Redesigning a Small Helical Binder for a Nudix Domain Protein

The most distinctive residue of this binding site is a tyrosine on a β-strand, its aromatic ring set among a leucine, a serine and an isoleucine. It belongs to a NUDIX domain-containing protein from Propionibacteriales, a member of a family best known for hydrolysing nucleotide-like compounds. The binder is a 70-residue minibinder. Every structure and every outcome here is computed, not measured, and any of them may be mistaken.

Target sequence: MTNPKERAVAITIDDGQLLVILRRKDGRSYAVLPGGGIEPGESPREAVVRELREETHLEGHIERELWTIRHQDRRAHYFLVSVERSRLVLGDPEASSQSSSNVYQPTWVDTARVDDINLQPEELRSRLRELL

Starting binder sequence: QEEKERQAAIFAEMRQLAERMEDEEERQQLLNQIEFFKDNGASAISIILASNIRNEKQKDELKELLKKLQ

Predicted complex (target, then binder):
Amino acid sequence: MTNPKERAVAITIDDGQLLVILRRKDGRSYAVLPGGGIEPGESPREAVVRELREETHLEGHIERELWTIRHQDRRAHYFLVSVERSRLVLGDPEASSQSSSNVYQPTWVDTARVDDINLQPEELRSRLRELL
Amino acid sequence: QEEKERQAAIFAEMRQLAERMEDEEERQQLLNQIEFFKDNGASAISIILASNIRNEKQKDELKELLKKLQ
Repeated sequence: MTNPKERAVAITIDDGQLLVILRRKDGRSYAVLPGGGIEPGESPREAVVRELREETHLEGHIERELWTIRHQDRRAHYFLVSVERSRLVLGDPEASSQSSSNVYQPTWVDTARVDDINLQPEELRSRLRELL
Repeated sequence: QEEKERQAAIFAEMRQLAERMEDEEERQQLLNQIEFFKDNGASAISIILASNIRNEKQKDELKELLKKLQ
């Protein structure tokens, strides 16, 4: 039996803005929430804090676990996270892995505009709308 | 057709603004956001306003260009 891929994802809201990663990949533009794969020996809570730090240089404090969403053959654990806001900086390992066809841009977006950024996965949108 | 040309000219001005920024990281962030905004339409104005542009004159100039995209 193949174990499904496990991810941890941060929903970070501060001063009416949602933290996202704007993506341009192979000519497509969309937004995702900070997050990534859970490493061996790592809990979902540990993973979400690590991924947020790696992708944005922000230190996150988990407020609570919200829900788990299955997308294709992957599961994503979502956490409500608070931060002390500071300058967004894409970390050097992620920055050096970028290419002309694969761009990551951390950005704060007004929560009133989240329908305008092609947020992925689509299954997230209704749950996020209820939370906001 | 005329509206598409008008918007293209405004995006070109925004790119020129970005290219004049001295901080390489700020320049690249704004360029990335401009391309995202172009792909997803003008309604994503709040994304650029949330960027980490430190120079107030440049931020104000960007805001005026964004208003023209309405």

The tyrosine is the target's Tyr30, and its neighbours are Leu22, Ser29 and Ile117. In the starting design, Phe36 on the binder's second helix packs against all four. Around this greasy patch the site is more polar. The binder's Asn32 packs on the target's Val103 and Gln105 and hydrogen bonds to Gln105, while Gln33 hydrogen bonds to Thr107. The target also presents several arginines: the binder's Asp39 pairs with Arg24, and its Asp23 and Glu25 pair with Arg87. Each mutant below is built on the current lead, which at first is the starting design.

The first mutant is I45G+N52E. The binder's Ile45, in a loop, has no lasting contact with the target, and Asn52, on the third helix, only grazes the target's Arg87 and Leu88. The I45G+N52E mutant is predicted to keep about the affinity of the current lead, which therefore stays. Glu52 makes only slight contact with Arg87, Leu88 and Trp108, and Gly45 makes none. An acid near an arginine is reasonable chemistry, but here it forms no modelled salt bridge.

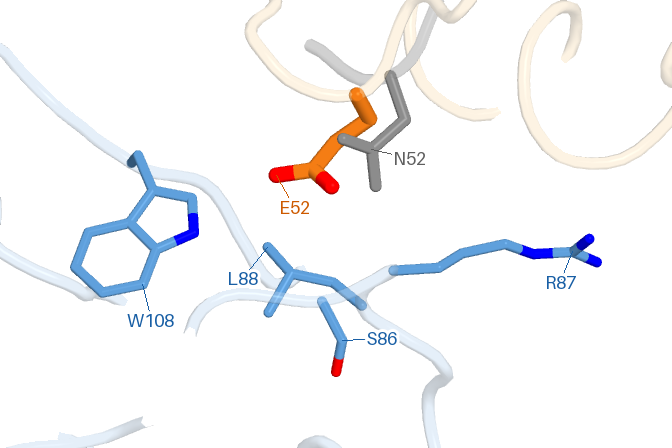
N52E in close-up, with the old side chain gray, the new one orange and the target's Ser86, Arg87, Leu88 and Trp108 blue. Dashes in these pictures mark polar contacts in a single prediction; a bond that most other predictions lack is treated as absent in the text.

Next comes N32G+R54L. Asn32 holds the contacts with Val103 and Gln105 described above, and the binder's Arg54 sits close to the target's Arg87, a pairing of like charges. For the binder carrying N32G+R54L, association with the target is predicted to be disfavored relative to the current lead, which is kept. The model gives no trustworthy pose, so new contacts cannot be read. Glycine has no side chain with which to replace asparagine's hydrogen bond, a likely cost, though the pair does not show which substitution matters.

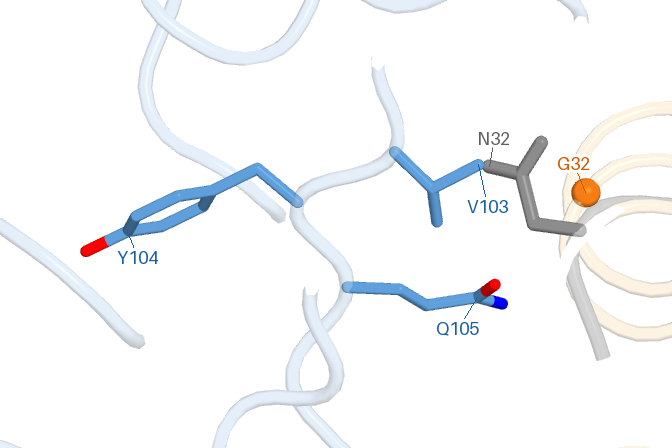
N32G in close-up, with the target's Val103, Tyr104 and Gln105.

The mutant N32S+F36S changes two contact residues of the second helix: Asn32, at Val103 and Gln105, and Phe36, at Leu22, Ser29, Tyr30 and Ile117. Its predicted interface is likely worse than that of the current lead, which remains in place. Again the binding pose is too uncertain to interpret. Serine is small and polar, so it probably fills the greasy patch poorly, but the two effects cannot be separated here.

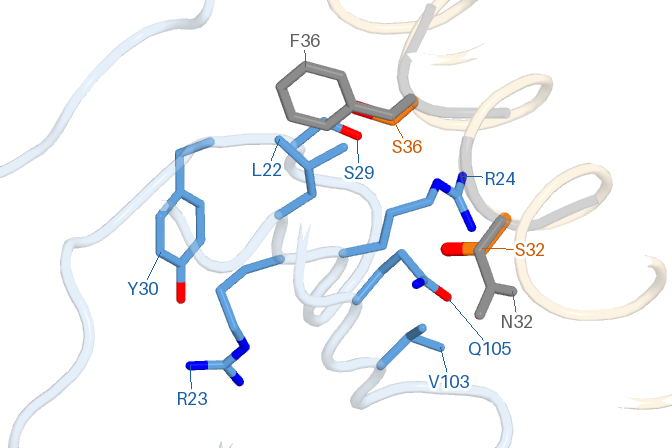
N32S and F36S, with the variant laid onto the earlier design's pose, near the target's Leu22, Tyr30, Val103 and Gln105.

In D39F+I47Y, the first substitution removes an aspartate that forms a salt bridge with the target's Arg24 and a hydrogen bond with Ser29. The second replaces Ile47, on the third helix, which packs on the target's Val109 and Ile117. This mutant is predicted to bind about as strongly as the current lead, which is not replaced. Phe39 now packs on Arg24, while Tyr47 finds no lasting contact. An aromatic ring can rest against an arginine side chain, which may partly make up for the lost charge pairing.

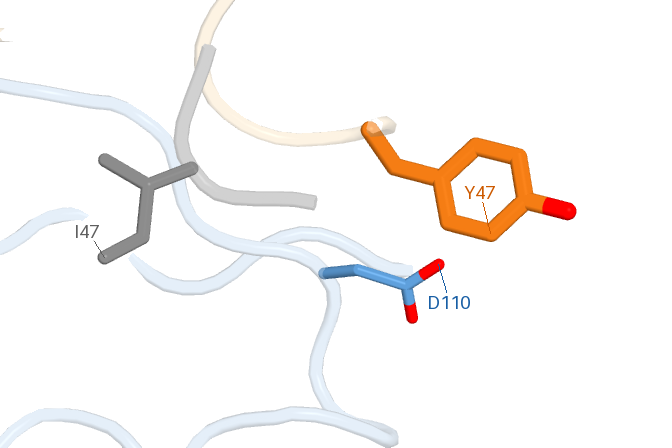
I47Y in close-up, with the old binder laid onto the new pose and the target's Asp110 drawn.

The mutant D39Q+S43Y alters Asp39 again, along with Ser43, a loop residue that lightly touches the target's Arg113 and Asp116. Its association with the target is predicted to be roughly on par with that of the current lead, so the lead stands. The binder settles in a different pose. Tyr43 packs on Ser29, Tyr30 and Ile117 and hydrogen bonds to the backbone of the latter two, whereas Gln39 makes only light contacts, Arg24 among them. The tyrosine's new contacts may offset the loss of aspartate's charge.

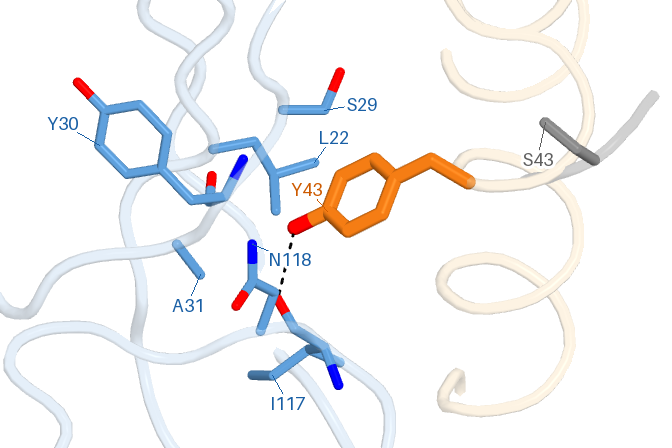
S43Y in close-up, with the old binder laid onto the new pose, near the target's Ser29, Tyr30 and Ile117.

E35Y+S46K follows. The binder's Glu35 packs on the target's Arg24, and Ser46, in a loop, skims Arg113. The predicted interface of this mutant is likely worse than that of the current lead, which is retained. No dependable pose emerges. Together the substitutions remove a negative charge and add a positive one near target arginines, a plausible source of repulsion, though neither is tested alone.

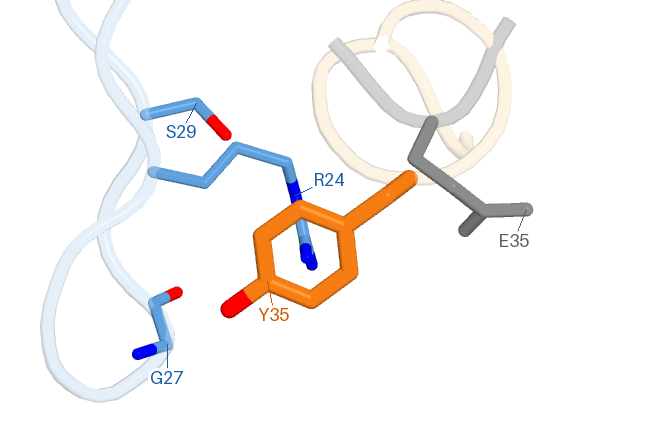
E35Y, with the variant laid onto the earlier design's pose, near the target's Arg24, Gly27 and Ser29.

I45G alone removes the side chain of Ile45, which has no steady contact with the target. The mutant is predicted to hold about the same affinity as the current lead, and it is not carried forward. Gly45 also touches nothing lastingly. Elsewhere, the binder's Glu25 loses its salt bridge with the target's Arg87, apparently at little net cost, as might be expected of an exposed charge pair.

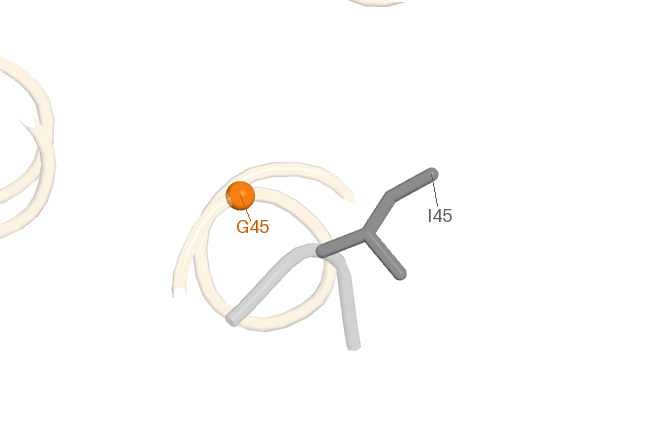
I45G in close-up, with no target residue near enough to be drawn.

F36Q+I47V touches two greasy contacts: Phe36 at Leu22, Ser29, Tyr30 and Ile117, and Ile47 at Val109 and Ile117. For this mutant, association with the target is predicted to be disfavored relative to the current lead, which stays. The new contacts cannot be modelled with confidence. Glutamine is polar and lacks an aromatic ring, so it is probably a poor match for this patch, but I47V may contribute too.

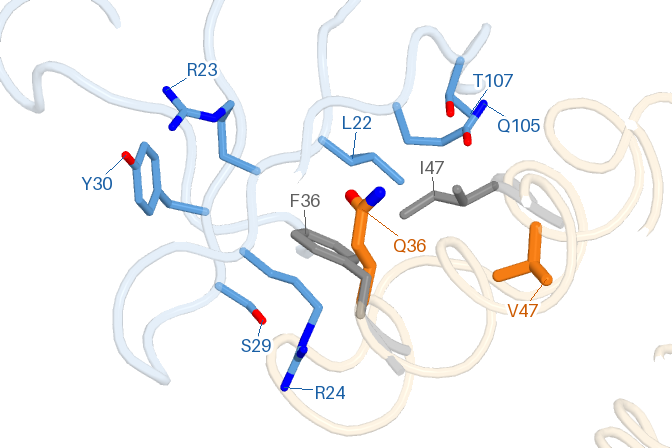
F36Q and I47V, with the variant laid onto the earlier design's pose, near the target's Leu22, Tyr30, Gln105 and Thr107.

F36H+D39S replaces Phe36 in the greasy patch and Asp39 at Arg24 and Ser29. The predicted interface is likely worse than that of the current lead, and the lead is unchanged. The pose is again unreliable. Histidine keeps a ring but is more polar than phenylalanine, which may suit the patch less well; the loss of aspartate's charge is a second possible cause.

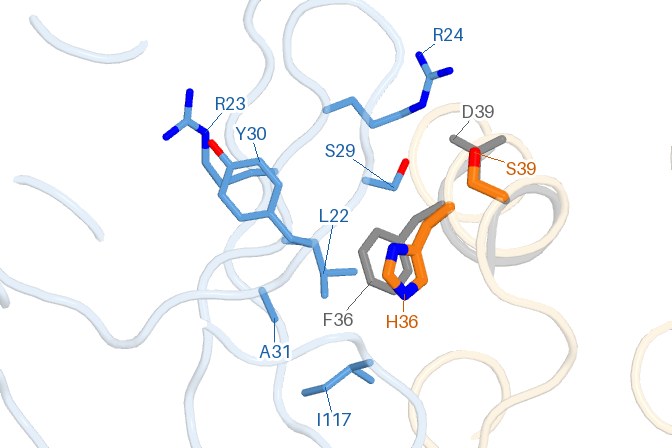
F36H and D39S, with the variant laid onto the earlier design's pose, near the target's Leu22, Arg24, Ser29 and Tyr30.

In Q33N+N52L, Gln33 gives up a side chain that hydrogen bonds to the target's Thr107, and Asn52 one that grazes Arg87 and Leu88. This mutant is predicted to lose affinity for the target, so the lead is kept. Its contacts cannot be assigned with any certainty. Asparagine is shorter than glutamine and may not reach Thr107 as well, though N52L could equally be responsible.

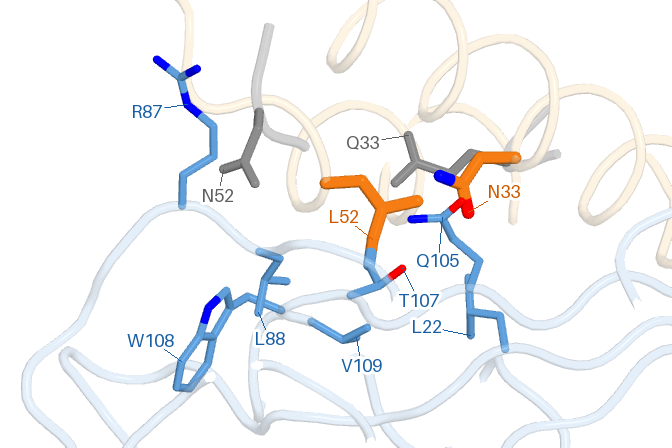
Q33N and N52L in close-up, near the target's Arg87, Leu88, Gln105 and Thr107.

F36M tests the greasy patch with a single substitution, replacing the ring that packs on Leu22, Ser29, Tyr30 and Ile117. Association with the target is predicted to be disfavored relative to the current lead, which remains. The pose is not well enough determined to list contacts. Methionine is greasy but not aromatic, which suggests that hydrophobicity alone is not enough here.

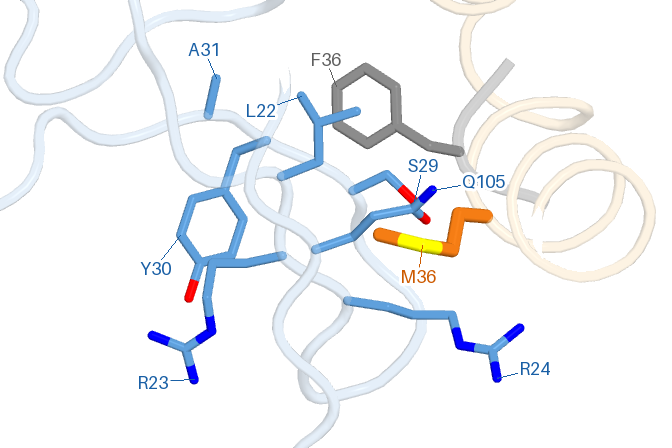
F36M in close-up, near the target's Leu22, Ser29, Tyr30 and Gln105.

S43G trims the loop serine that lightly touches the target's Arg113 and Asp116. The predicted interface is likely about equal to that of the current lead, and the lead does not change. Gly43 still grazes both residues. Ile47 gains packing on Leu22, while Gln33 loses its hydrogen bond to Thr107. The small change in size at a lightly used position may explain why so little happens.

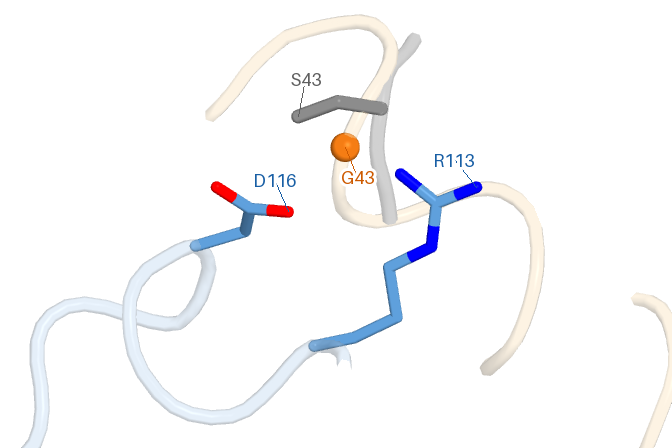
S43G in close-up, near the target's Arg113 and Asp116.

I48G acts on the third helix, where Ile48 has no steady contact with the target. The mutant is predicted to gain a great deal of affinity and becomes the current lead. Gly48 lightly touches the target's Gln17 and Arg85. Nearby, the backbone of Asn52 hydrogen bonds to Arg87 and Arg54 packs on Arg87, while Asp23 loses its salt bridge with that same arginine. Removing a bulky side chain may let the binder sit closer here.

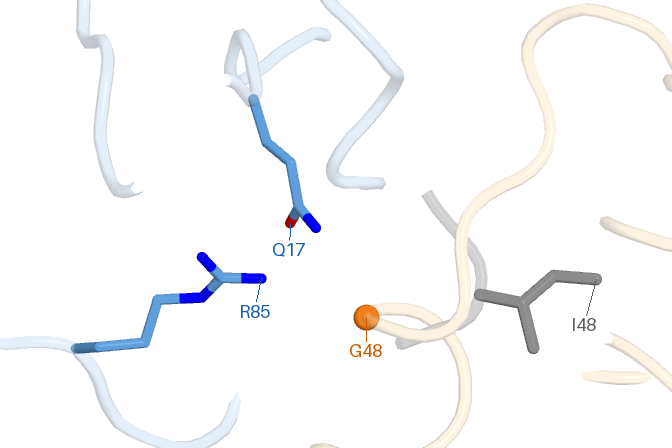
I48G in close-up, with the old binder laid onto the new pose and the target's Gln17 and Arg85 drawn.

F36Y, made on this new lead, adds a hydroxyl group to the ring that packs on Leu22, Ser29, Tyr30 and Ile117. For this mutant, association with the target is predicted to be disfavored relative to the current lead, which is kept. Tyr36 still packs on Leu22, Ser29 and Tyr30, and it hydrogen bonds to the backbone of Ile117, on which it no longer packs. The added polarity probably costs more in this greasy patch than the hydrogen bond returns.

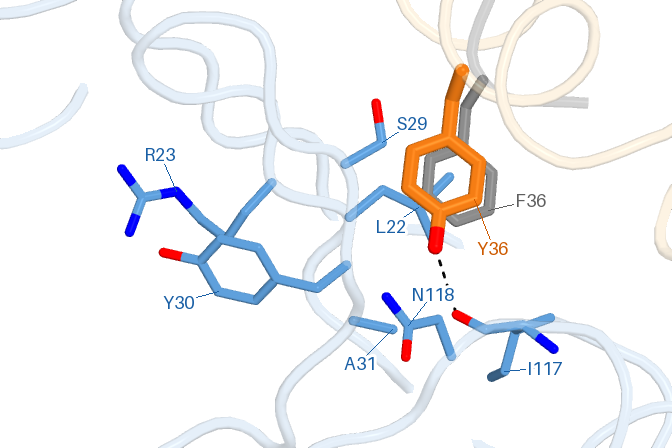
F36Y in close-up, near the target's Leu22, Ser29, Tyr30 and Ile117.

E35D+I47F alters two residues that, in the current lead, have no lasting contact with the target. The predicted interface is likely better than that of the current lead, and this mutant takes its place. Asp35 packs on the target's Arg24, and Phe47 just touches Gln17, while the backbone hydrogen bond from Asn52 to Arg87 disappears. An acid beside Arg24 is favorable chemistry, but the share of each substitution is unknown.

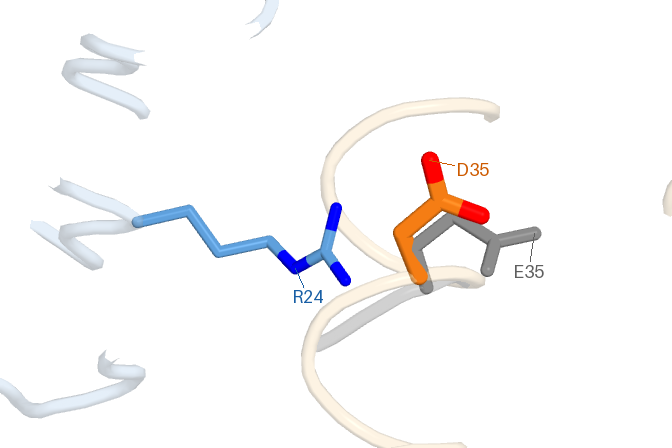
E35D in close-up, near the target's Arg24.

A42T+S51D joins a loop residue without steady target contact to Ser51, on the third helix, which lightly touches the target's Arg85 and Trp108. The mutant is predicted to gain affinity and becomes the current lead. Asp51 forms a salt bridge with Arg85, an attraction of opposite charges that may help, while Thr42 still touches nothing lastingly. Other contacts shift: Gln33 packs on Thr107 and the backbones of Ala44 and Asp110 hydrogen bond, but Asp35 no longer packs on Arg24.

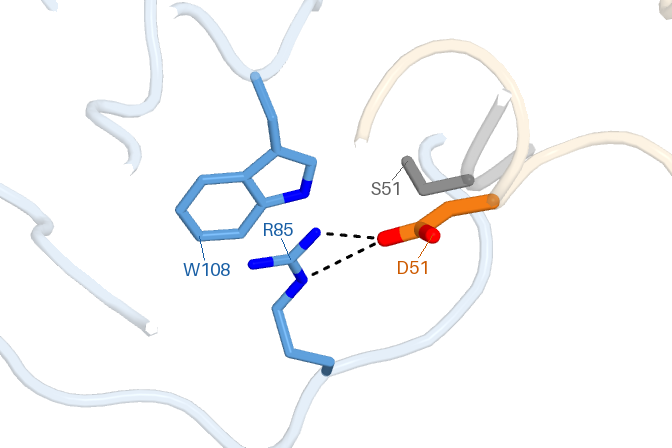
S51D in close-up, near the target's Arg85 and Trp108.

K38A shortens a second-helix lysine that makes no steady contact with the target. Association with the target is predicted to be favored over the current lead, and the mutant replaces it. Ala38 makes no contact either, and two contacts are lost elsewhere: Ser43 on Arg113 and Leu49 on Thr107. The contacts do not explain this gain.

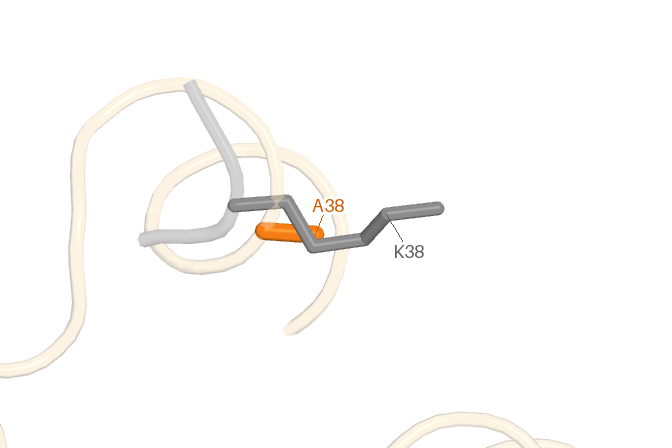
K38A in close-up, with no target residue near enough to be drawn.

I45G is now made on the changed lead, in which Ile45 lightly touches the target's Asp110. The predicted interface is likely far worse than that of the current lead, which stays. Gly45 has no steady contact. Ser46 gains a hydrogen bond to Asp110 but no longer packs on Gln17 and Val109, and Gln29 loses its hydrogen bond to the backbone of Leu88. Glycine's flexibility may disturb the loop in this context, although the contacts alone do not account for so large a drop.

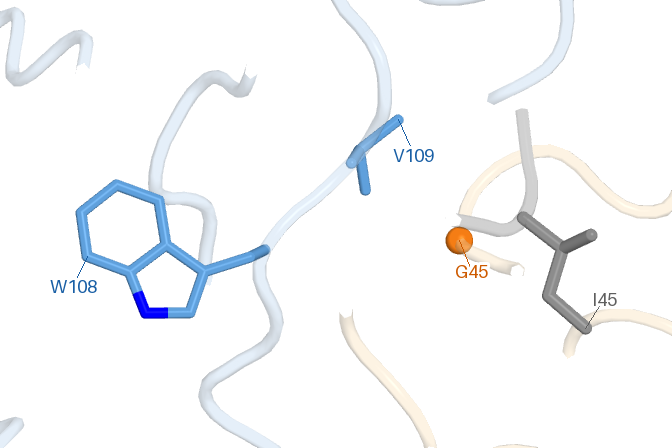
I45G in close-up on the later lead, near the target's Trp108 and Val109.

Q29W replaces a second-helix glutamine that packs on the target's Gln105 and hydrogen bonds both to it and to the backbone of Leu88. The mutant is predicted to lose much of its affinity, and the lead is unchanged. No reliable pose is found. Tryptophan is much larger than glutamine and lacks its amide, so it probably cannot replace these polar contacts.

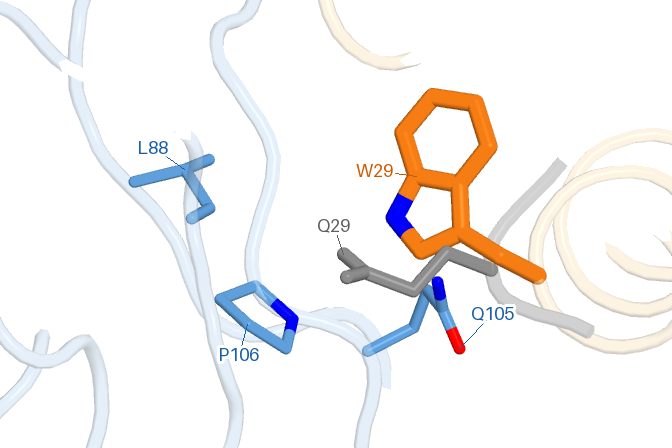
Q29W in close-up, near the target's Leu88, Gln105 and Pro106.

The best design overall is therefore the K38A mutant, which also carries I48G, E35D, I47F, A42T and S51D. It is predicted to bind far better than the starting design.

Final binder sequence: QEEKERQAAIFAEMRQLAERMEDEEERQQLLNQIDFFADNGTSAISFGLADNIRNEKQKDELKELLKKLQ

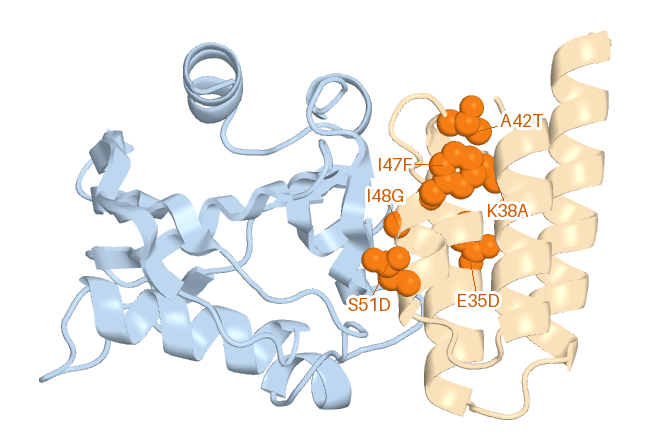
The whole final complex, with the target pale blue, the binder pale orange and the side chains that differ from the start shown as orange spheres.

What the predictions favor in a binder for this target begins with phenylalanine at position 36, against Leu22, Ser29, Tyr30 and Ile117. Methionine and tyrosine each do worse there alone, and serine, glutamine and histidine all appear in weaker pairs. The patch seems to want a ring without added polarity.

Beside it, the strand carrying Gln105 and Thr107 favors side chains that can hydrogen bond. Gln29 is the clearest case, since tryptophan is strongly disfavored. Asn32 and Gln33 also make polar contacts in the final model, but their replacements were tested only in pairs, so their importance is less certain.

The target's arginines favor acids nearby. Asp39 pairs with Arg24 and Asp51 with Arg85, though position 39 tolerates phenylalanine or glutamine in some pairs, and the gain with Asp51 came together with A42T. Adding positive charge near Arg113 looks unwise, on the evidence of one pair. Arg54 still lies close to Arg87, and whether replacing it would help remains open.

On the third helix, glycine at position 48 is strongly favored over isoleucine. In the loop before it, Ile45 is best kept in the final design, even though glycine there made little difference in the starting one. The same substitution can thus matter little in one design and a great deal in another, so a position deserves retesting once its surroundings have changed.